Side-chain changes in a nanobody against an MPN domain protein

The target is an MPN domain-containing protein from Chloroflexota.

Target sequence: MSFQKTISDQILLPIKIQRRLLAELINHSLEDDPNESCGLLLGTGDDADELHRMSNIADKPISRFTMDSDELLKAQEKVNKTKREFVAIYHSHTFTQGYPSKTDIKNAVAVASIATRHVIVSLVEKTRPVVRAFSINGDSVVTELVIETDGEPYRASD

Starting nanobody, numbered sequentially along the chain: EVQLVESGGGLVQPGGSLRLSCAASGFNFNNRAMSWVRQAPGKGLEWVAVIFQLFGLTDYVDSVKGRFTISRDNAKKSLYLQMNSLRAEDTAVYYCARPSLEHGARSPAFDVRGQGTLVTVSS

Predicted complex (target, then binder):
């Protein structure tokens, strides 16, 4: 049975991320700080059950991320072999809040004709990492997603 | 059955533009990286560009950077190559291809390709 939460005439779209993956996502981001972390969430549909860290090969990794093309090809071949899907990509913001930047939106839009899920870890407060998730479509429409876990819905520490 | 069918080739003058298309069928296009490779007359295959379905990440051979743009439309299962500022040395048969892990994302090697479409850049 699929769960949908309705608030005011809108349906909030979920992404399911196991608590273990949220912890690993945060740990990767703290390990790479002050450089932005990046990586992939794998699974089925909107349900992520595996995380793959990627190398950030950007020229300015404190404020940008770029994944390595050979690592990406390997990840795609793994997904094909195991009949898995890419659920989302993730990266961290080491000095800003967890909303997609103009650059993040531009990059997501420039090459995608369909919606893409993006998970962002903000380390602006390093003792209180905040994880948010978004769908960014080809028309630059950003929709925040509800993070559901294998327990209670995720709540960012504000 | 996997099929890749290229179109859009033709004769164009130097400085001109041309857009190539590739229709894909028989595999999960949306989960695969796709590339363009080309073969100039009397020469071997050269990798031109690659695009990943995830966030449309791209890479290009240096000789075409700034002039060529690879793109994809996952709803239409289609791959495109926009070629601007064309030069005589861009004359080649262009192939839509699916890259192989064995050779990497920037390799002219592939596990599937189409029949190709000829681009001739000449005065």
């Amino acid at each position: 049975m699929s769960f949908q939460k309705t608030i005011s005439d809108q349906i909030l779209l979920p992404i399911k991320i196991q608590r273990r993956l949220l912890a690993e996502l945060i740990n990767h981001s703290l390990e790479d700080d002050p450089n932005e972390s990046c990586g992939l969430l794998l699974g089925t549909g909107d349900d992520a059950d595996e995380l793959h860290r990627m190398s950030n090969i950007a020229d300015k990794p404190i404020s940008r991320f770029t994944m390595d093309s050979d690592e990406l090809l390997k990840a795609q071949e793994k997904v094909n072999k195991t009949k898995r899907e890419f659920v989302a990509i993730y990266h961290s913001h080491t000095f800003t809040q967890g909303y997609p930047s103009k650059t993040d939106i531009k990059n997501a839009v420039a090459v995608a004709s369909i919606a893409t899920r993006h998970v962002i870890v903000s380390l602006v407060e390093k003792t209180r990492p905040v994880v948010r998730a978004f769908s960014i479509n080809g028309d630059s429409v950003v929709t925040e997603l509800v993070i559901e876990t294998d327990g209670e819905p995720y709540r960012a520490s504000d | 059955e996997v099929q890749l069918v290229e179109s859009g080739g033709g004769l164009v003058q130097p400085g001109g533009s041309l857009r190539l298309s590739c229709a894909a069928s028989g595999f999960n296009f949306n989960n695969r990286a796709m590339s363009w490779v080309r073969q100039a007359p009397g020469k071997g295959l050269e990798w031109v560009a690659v695009i990943f379905q995830l966030f449309g990440l791209t890479d290009y051979v240096d000789s075409v950077k700034g002039r060529f743009t690879i793109s994809r439309d996952n709803a239409k299962k289609s791959l495109y190559l926009q070629m601007n500022s064309l030069r005589a040395e861009d004359t080649a048969v262009y192939y839509c291809a699916r890259p192989s892990l064995e050779h990497g994302a920037r390799s002219p090697a592939f596990d599937v390709r189409g029949q190709g479409t000829l681009v001739t850049v000449s005065s």

Every structure and outcome here is predicted, and none rests on a measurement.

Q: How does the starting design respond to L101->V and R106->K, both in the binder's CDR3?

A: The pair gives a predicted gain and becomes the running best. V101 keeps the leucine's contacts with target K74 and E77 and adds L73, while K106 rests against target S69, where the arginine had no steady partner. In CDR2, L54 loses target I89 and F55 loses target A108. The smaller side chains may fit the target helix better, but neither change can be credited alone.

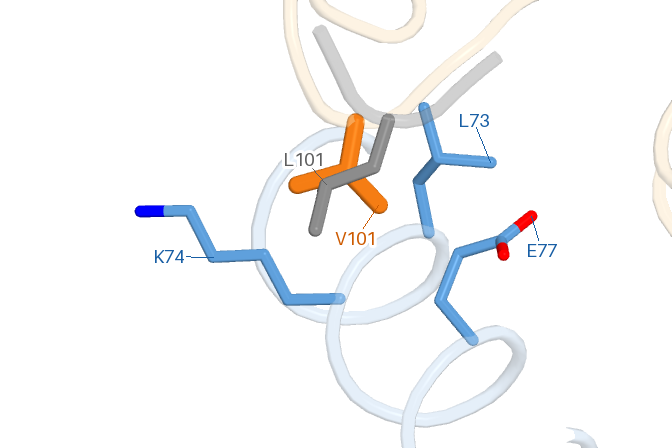
L101->V beside target L73, K74 and E77, with the old side chain gray, the new one orange and target residues blue. Throughout, dashed lines are the polar contacts of just the one model drawn; some don't hold up in repeat predictions, and the text doesn't count them.

Q: What happens when V101->L restores the leucine and A105->S adds a hydroxyl nearby in CDR3?

A: The calculation strongly disfavors this variant. In the running best, V101 lies against target L73, K74 and E77, and A105 touches S69 and L73 and forms a backbone hydrogen bond with D70. The variant cannot be placed reliably on the target. Because the starting design accommodates L101, suspicion falls on the serine, though it is not tested alone.

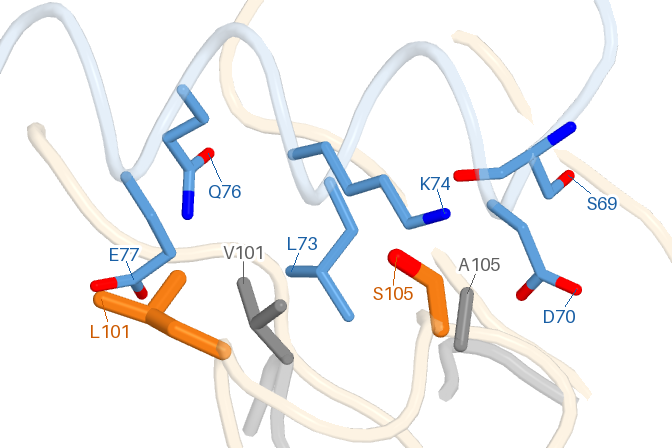
V101->L and A105->S laid onto the earlier pose, with target S69, D70, L73, K74 and E77.

Q: L54->I moves the branch point of a hydrophobic side chain in CDR2. Does that matter?

A: It is predicted to strengthen binding and is carried forward. L54 contacts target F86, whereas I54 reaches both F86 and I89, suggesting a better match to this hydrophobic patch. The gain comes despite the loss of the salt bridge between binder R32 and target E77.

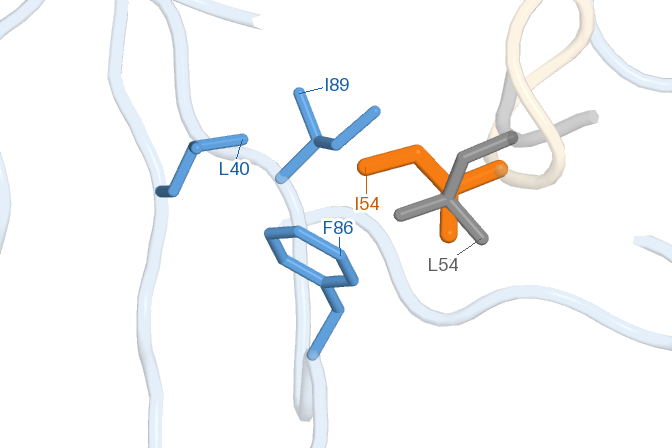
L54->I with target L40, F86 and I89.

Q: How do I54->Y and F55->S fare together in CDR2?

A: They bring a large predicted loss. Before the changes, I54 contacts target F86 and I89, and F55 contacts F65, I89 and H118. Afterward, no dependable binding arrangement emerges. Tyrosine may crowd the patch, and serine offers little of phenylalanine's nonpolar surface, so either or both could be responsible.

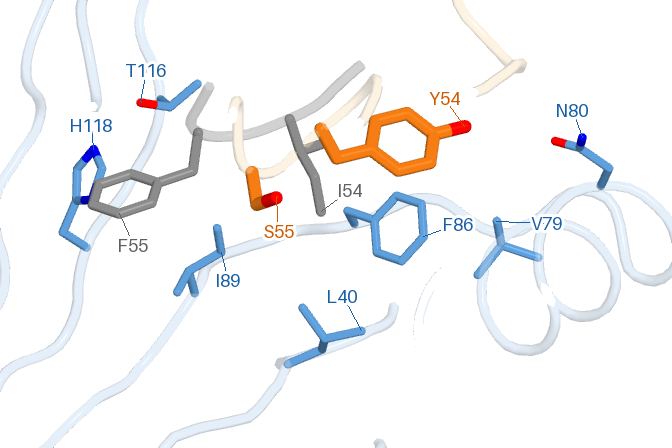
I54->Y and F55->S laid onto the earlier pose, near target L40, F86, I89, T116 and H118.

Q: What if F55->S is paired with A105->H in CDR3?

A: This is predicted to be highly damaging. The binder's position becomes too uncertain to assign new contacts. One change removes the ring lying against target F65, I89 and H118, and the other adds bulk beside target S69 and D70. Their shares of the loss cannot be separated here.

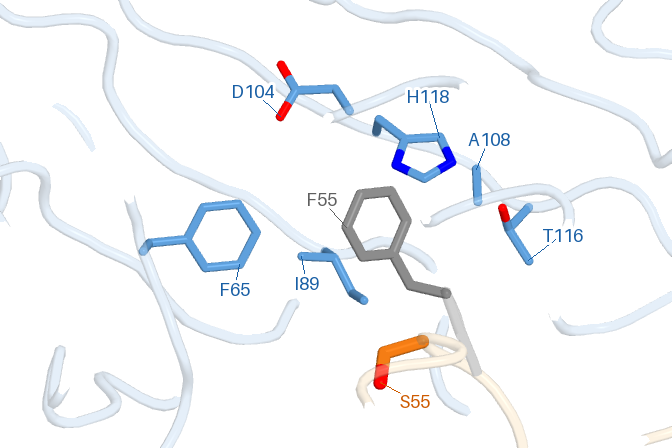
F55->S laid onto the earlier pose, near target F65, I89, A108, T116 and H118.

Q: What follows from F52->Y in CDR2 together with G104->K in CDR3?

A: Binding is predicted to weaken sharply. F52 sits against target S69, L72 and L73, while G104 only grazes D70 and L73; the variant yields no trustworthy model of the complex. A hydroxyl may be costly to bury beside the leucines, or a long lysine may disturb a loop shaped around glycine.

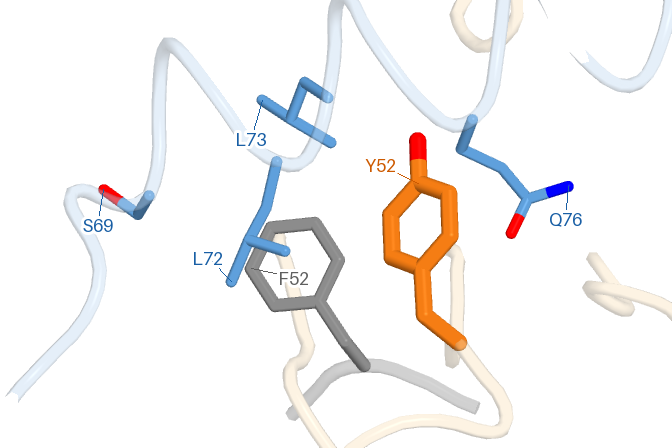
F52->Y with target S69, L72, L73 and Q76.

Q: What does A105->F do by itself in CDR3?

A: The predicted loss is large. Alanine lies against target S69 and makes a backbone hydrogen bond with D70, but with phenylalanine the binder finds no convincing placement. A backbone hydrogen bond requires a close approach, which probably leaves little room for a ring.

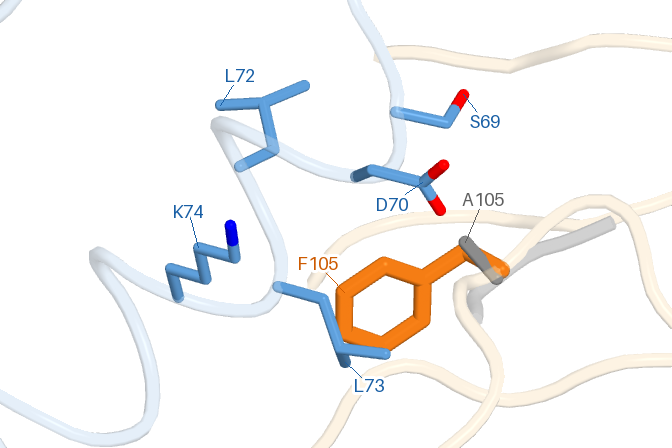
A105->F laid onto the earlier pose, with target S69, D70, L72, L73 and K74.

Q: D59->K reverses a charge in CDR2. What is the effect?

A: It is heavily disfavored by the calculation. D59 only brushes target S69, yet the lysine variant has no reliable modelled position. So light a contact does not explain the result, although the positive charge or extra length may be unsuitable here.

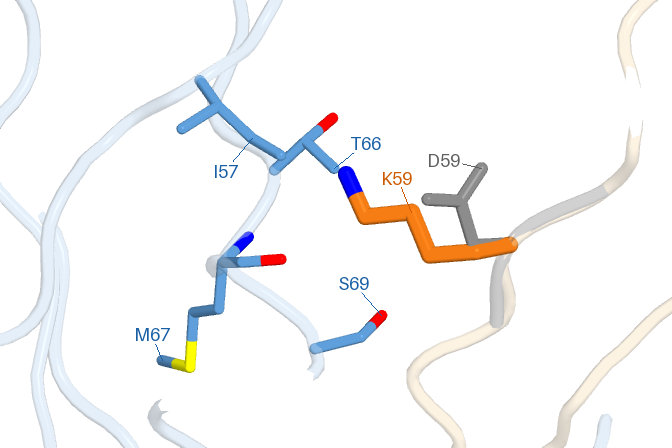
D59->K laid onto the earlier pose, with target I57, T66, M67 and S69.

Q: How does N31->F, which puts an aromatic ring in CDR1, compare with the running best?

A: It is predicted to weaken binding greatly. N31 makes a backbone hydrogen bond with target N80, whereas F31 makes one with Q76, and binder Q53 also settles against Q76. These contacts do not account for the size of the loss. One possibility is that a large nonpolar group is poorly suited to the target's neighboring amides.

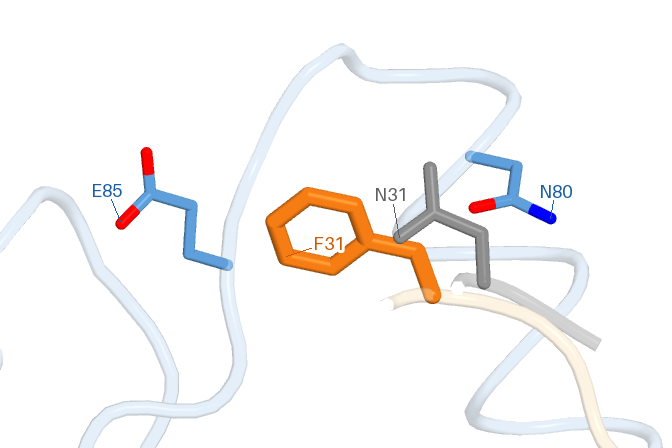
N31->F with target N80 and E85.

Q: Q53->D shortens a CDR2 side chain and makes it acidic. How does the variant fare?

A: The change is predicted to be advantageous and joins the running best. Q53 only skims target Q76, F86 and V111, while D53 forms a backbone hydrogen bond with Q76, and the binder shifts. Binder N31 moves its backbone hydrogen bond from target N80 to Q76, and both N31 and R32 now lean on N80. Hydrogen bonds from binder A33 to target Q76 and from binder D73 to target S113 disappear. The benefit may lie in this overall reseating more than in any single bond.

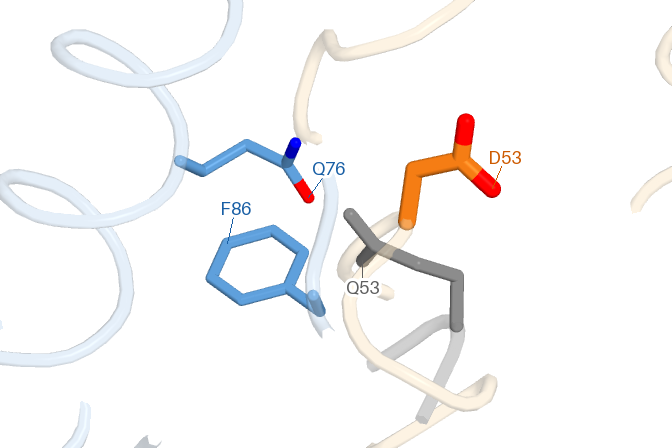
Q53->D with target Q76 and F86.

Q: What comes of giving the CDR3 glycine a side chain through G104->T?

A: The result is a predicted loss. T104 presses against target D70, where glycine scarcely meets D70 and L73. The added contact may not repay the cost of restricting the loop, since glycine adopts backbone angles that are difficult for other residues.

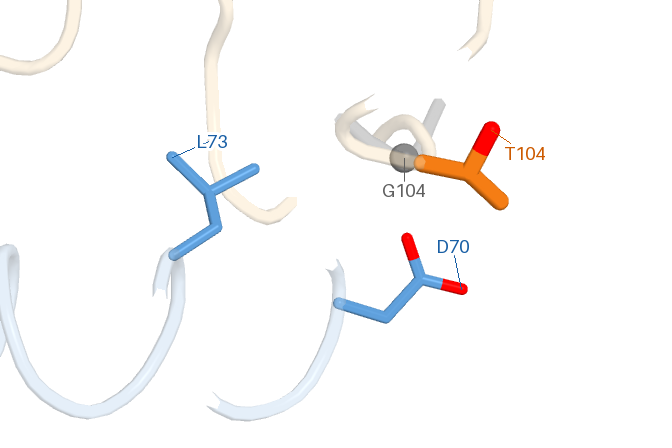
G104->T with target D70 and L73.

Q: How does A105->H behave as the only change to the running best?

A: It is predicted to be very damaging. H105 retains the contact with target S69 and the backbone hydrogen bond with D70, and even adds a hydrogen bond to D70, but it loses alanine's contact with L73. Binder K106 also leaves target S69 as binder D59 moves against it. As with phenylalanine, bulk seems to spoil a close fit, and extra hydrogen bonding does not compensate.

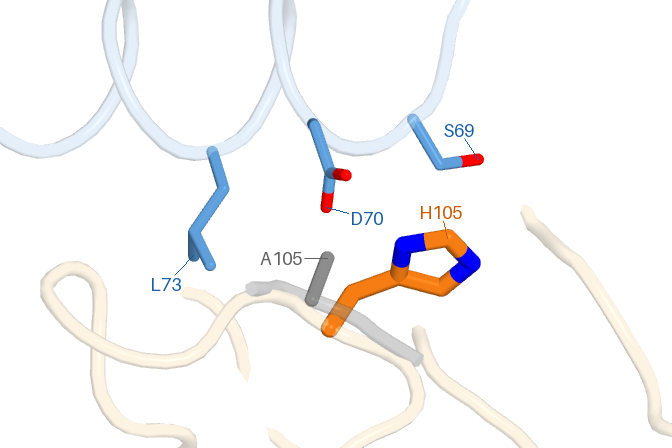
A105->H with target S69, D70 and L73.

Q: D53->L replaces the CDR2 carboxylate with a nonpolar group of similar shape. What happens?

A: The calculation disfavors it. L53 keeps the backbone hydrogen bond with target Q76, but binder I54 loses its own to that residue. Binder R32 loses contact with target N80, while N31 regains a backbone hydrogen bond there. Aspartate may therefore matter through how it positions its neighbors.

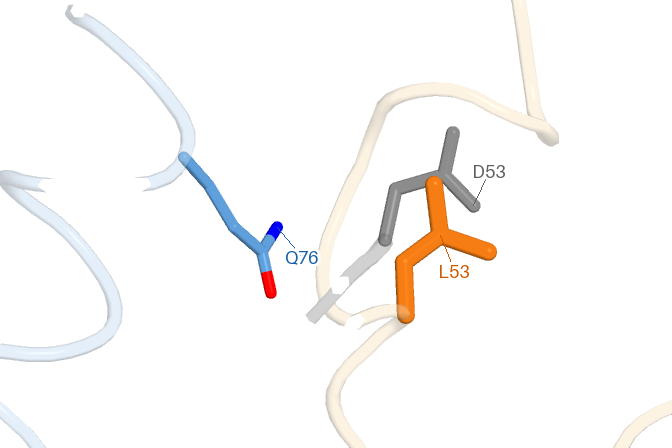
D53->L with target Q76.

Q: What is the effect of N31->S in CDR1 combined with D53->S in CDR2?

A: Together they are predicted to weaken binding. S53 keeps the backbone hydrogen bond with target Q76 and adds a further hydrogen bond to it. S31 makes a backbone hydrogen bond with target N80, replacing asparagine's bond to Q76 and its packing against N80. Binder R32 also loses N80, as it does with D53->L. That lost packing may contribute, but neither serine is isolated.

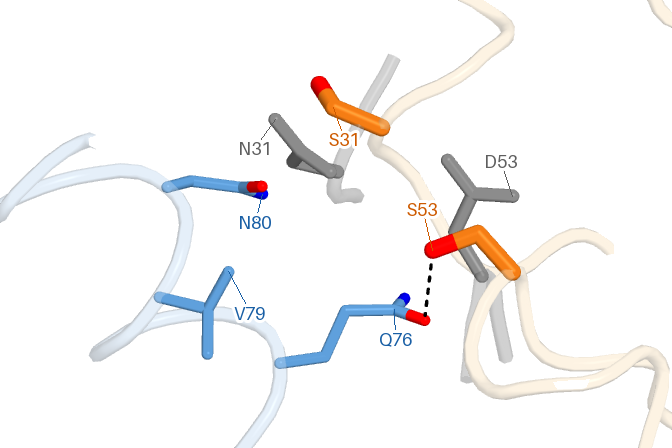
N31->S and D53->S with target Q76, V79 and N80.

Q: How does a hydrophobic side chain fare in CDR3 with G104->L?

A: This variant shows a predicted loss. Leucine rests on target D70, which glycine hardly reaches, but binder P99 and V101 lose target L73, and I54 loses its backbone hydrogen bond with target Q76. Taken with the threonine variant, this suggests that the loop sits better without a side chain here.

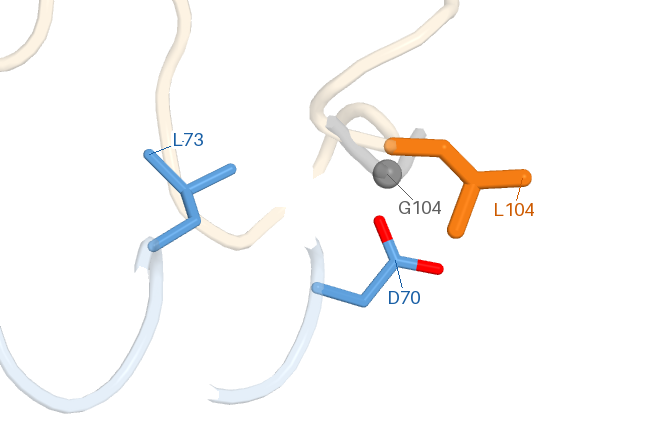
G104->L with target D70 and L73.

Q: What does S100->R, a long, positively charged replacement in CDR3, do?

A: It is predicted to be tolerated, with no clear gain or loss, so the running best keeps serine. Both residues make only glancing contact with target L73, which suggests that this side chain contributes little to the interface.

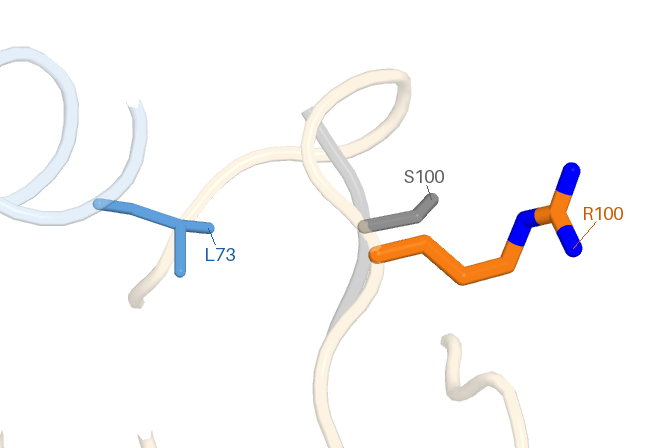
S100->R with target L73.

The best design overall carries Q53->D, L54->I, L101->V and R106->K. It shows a large predicted gain over the start, and its interface is modelled with moderate confidence.

Its sequence: EVQLVESGGGLVQPGGSLRLSCAASGFNFNNRAMSWVRQAPGKGLEWVAVIFDIFGLTDYVDSVKGRFTISRDNAKKSLYLQMNSLRAEDTAVYYCARPSVEHGAKSPAFDVRGQGTLVTVSS

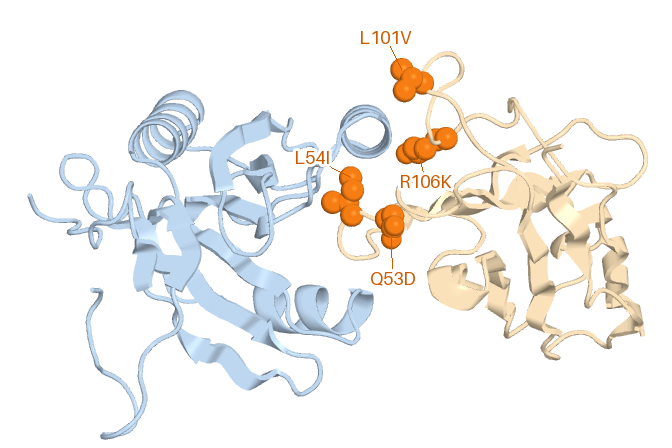
The whole final complex, with the target pale blue, the binder pale orange and side chains that differ from the start as orange spheres.

Against this target, the predictions favor a hydrophobic CDR2 surface. Binder F52 covers target S69, L72 and L73, with L57 also on L72. Binder I54 meets target L40, L72, Q76 and F86, and F55 meets F86, A88, I89 and T116. Isoleucine is preferred to leucine at position 54. Support for the phenylalanines comes only from contacts and paired changes, and L57 is never varied.

Around target Q76 and N80, the predictions favor short polar side chains at binder positions 31 and 53, specifically asparagine and aspartate. These residues and I54 make backbone hydrogen bonds with Q76, while N31 and R32 rest on N80. Binder D59, which hydrogen bonds to target S69 in the best design, is strongly preferred to lysine.

Along the target helix from S69 to E77, the predictions favor compact CDR3 residues: V101, introduced together with K106, glycine at 104 and alanine at 105. Position 100 accepts serine or arginine. The calculation disfavors rings at binder positions 31 and 105, added bulk at 104, leucine at 53 and lysine at 59, even where the replacement makes a new contact.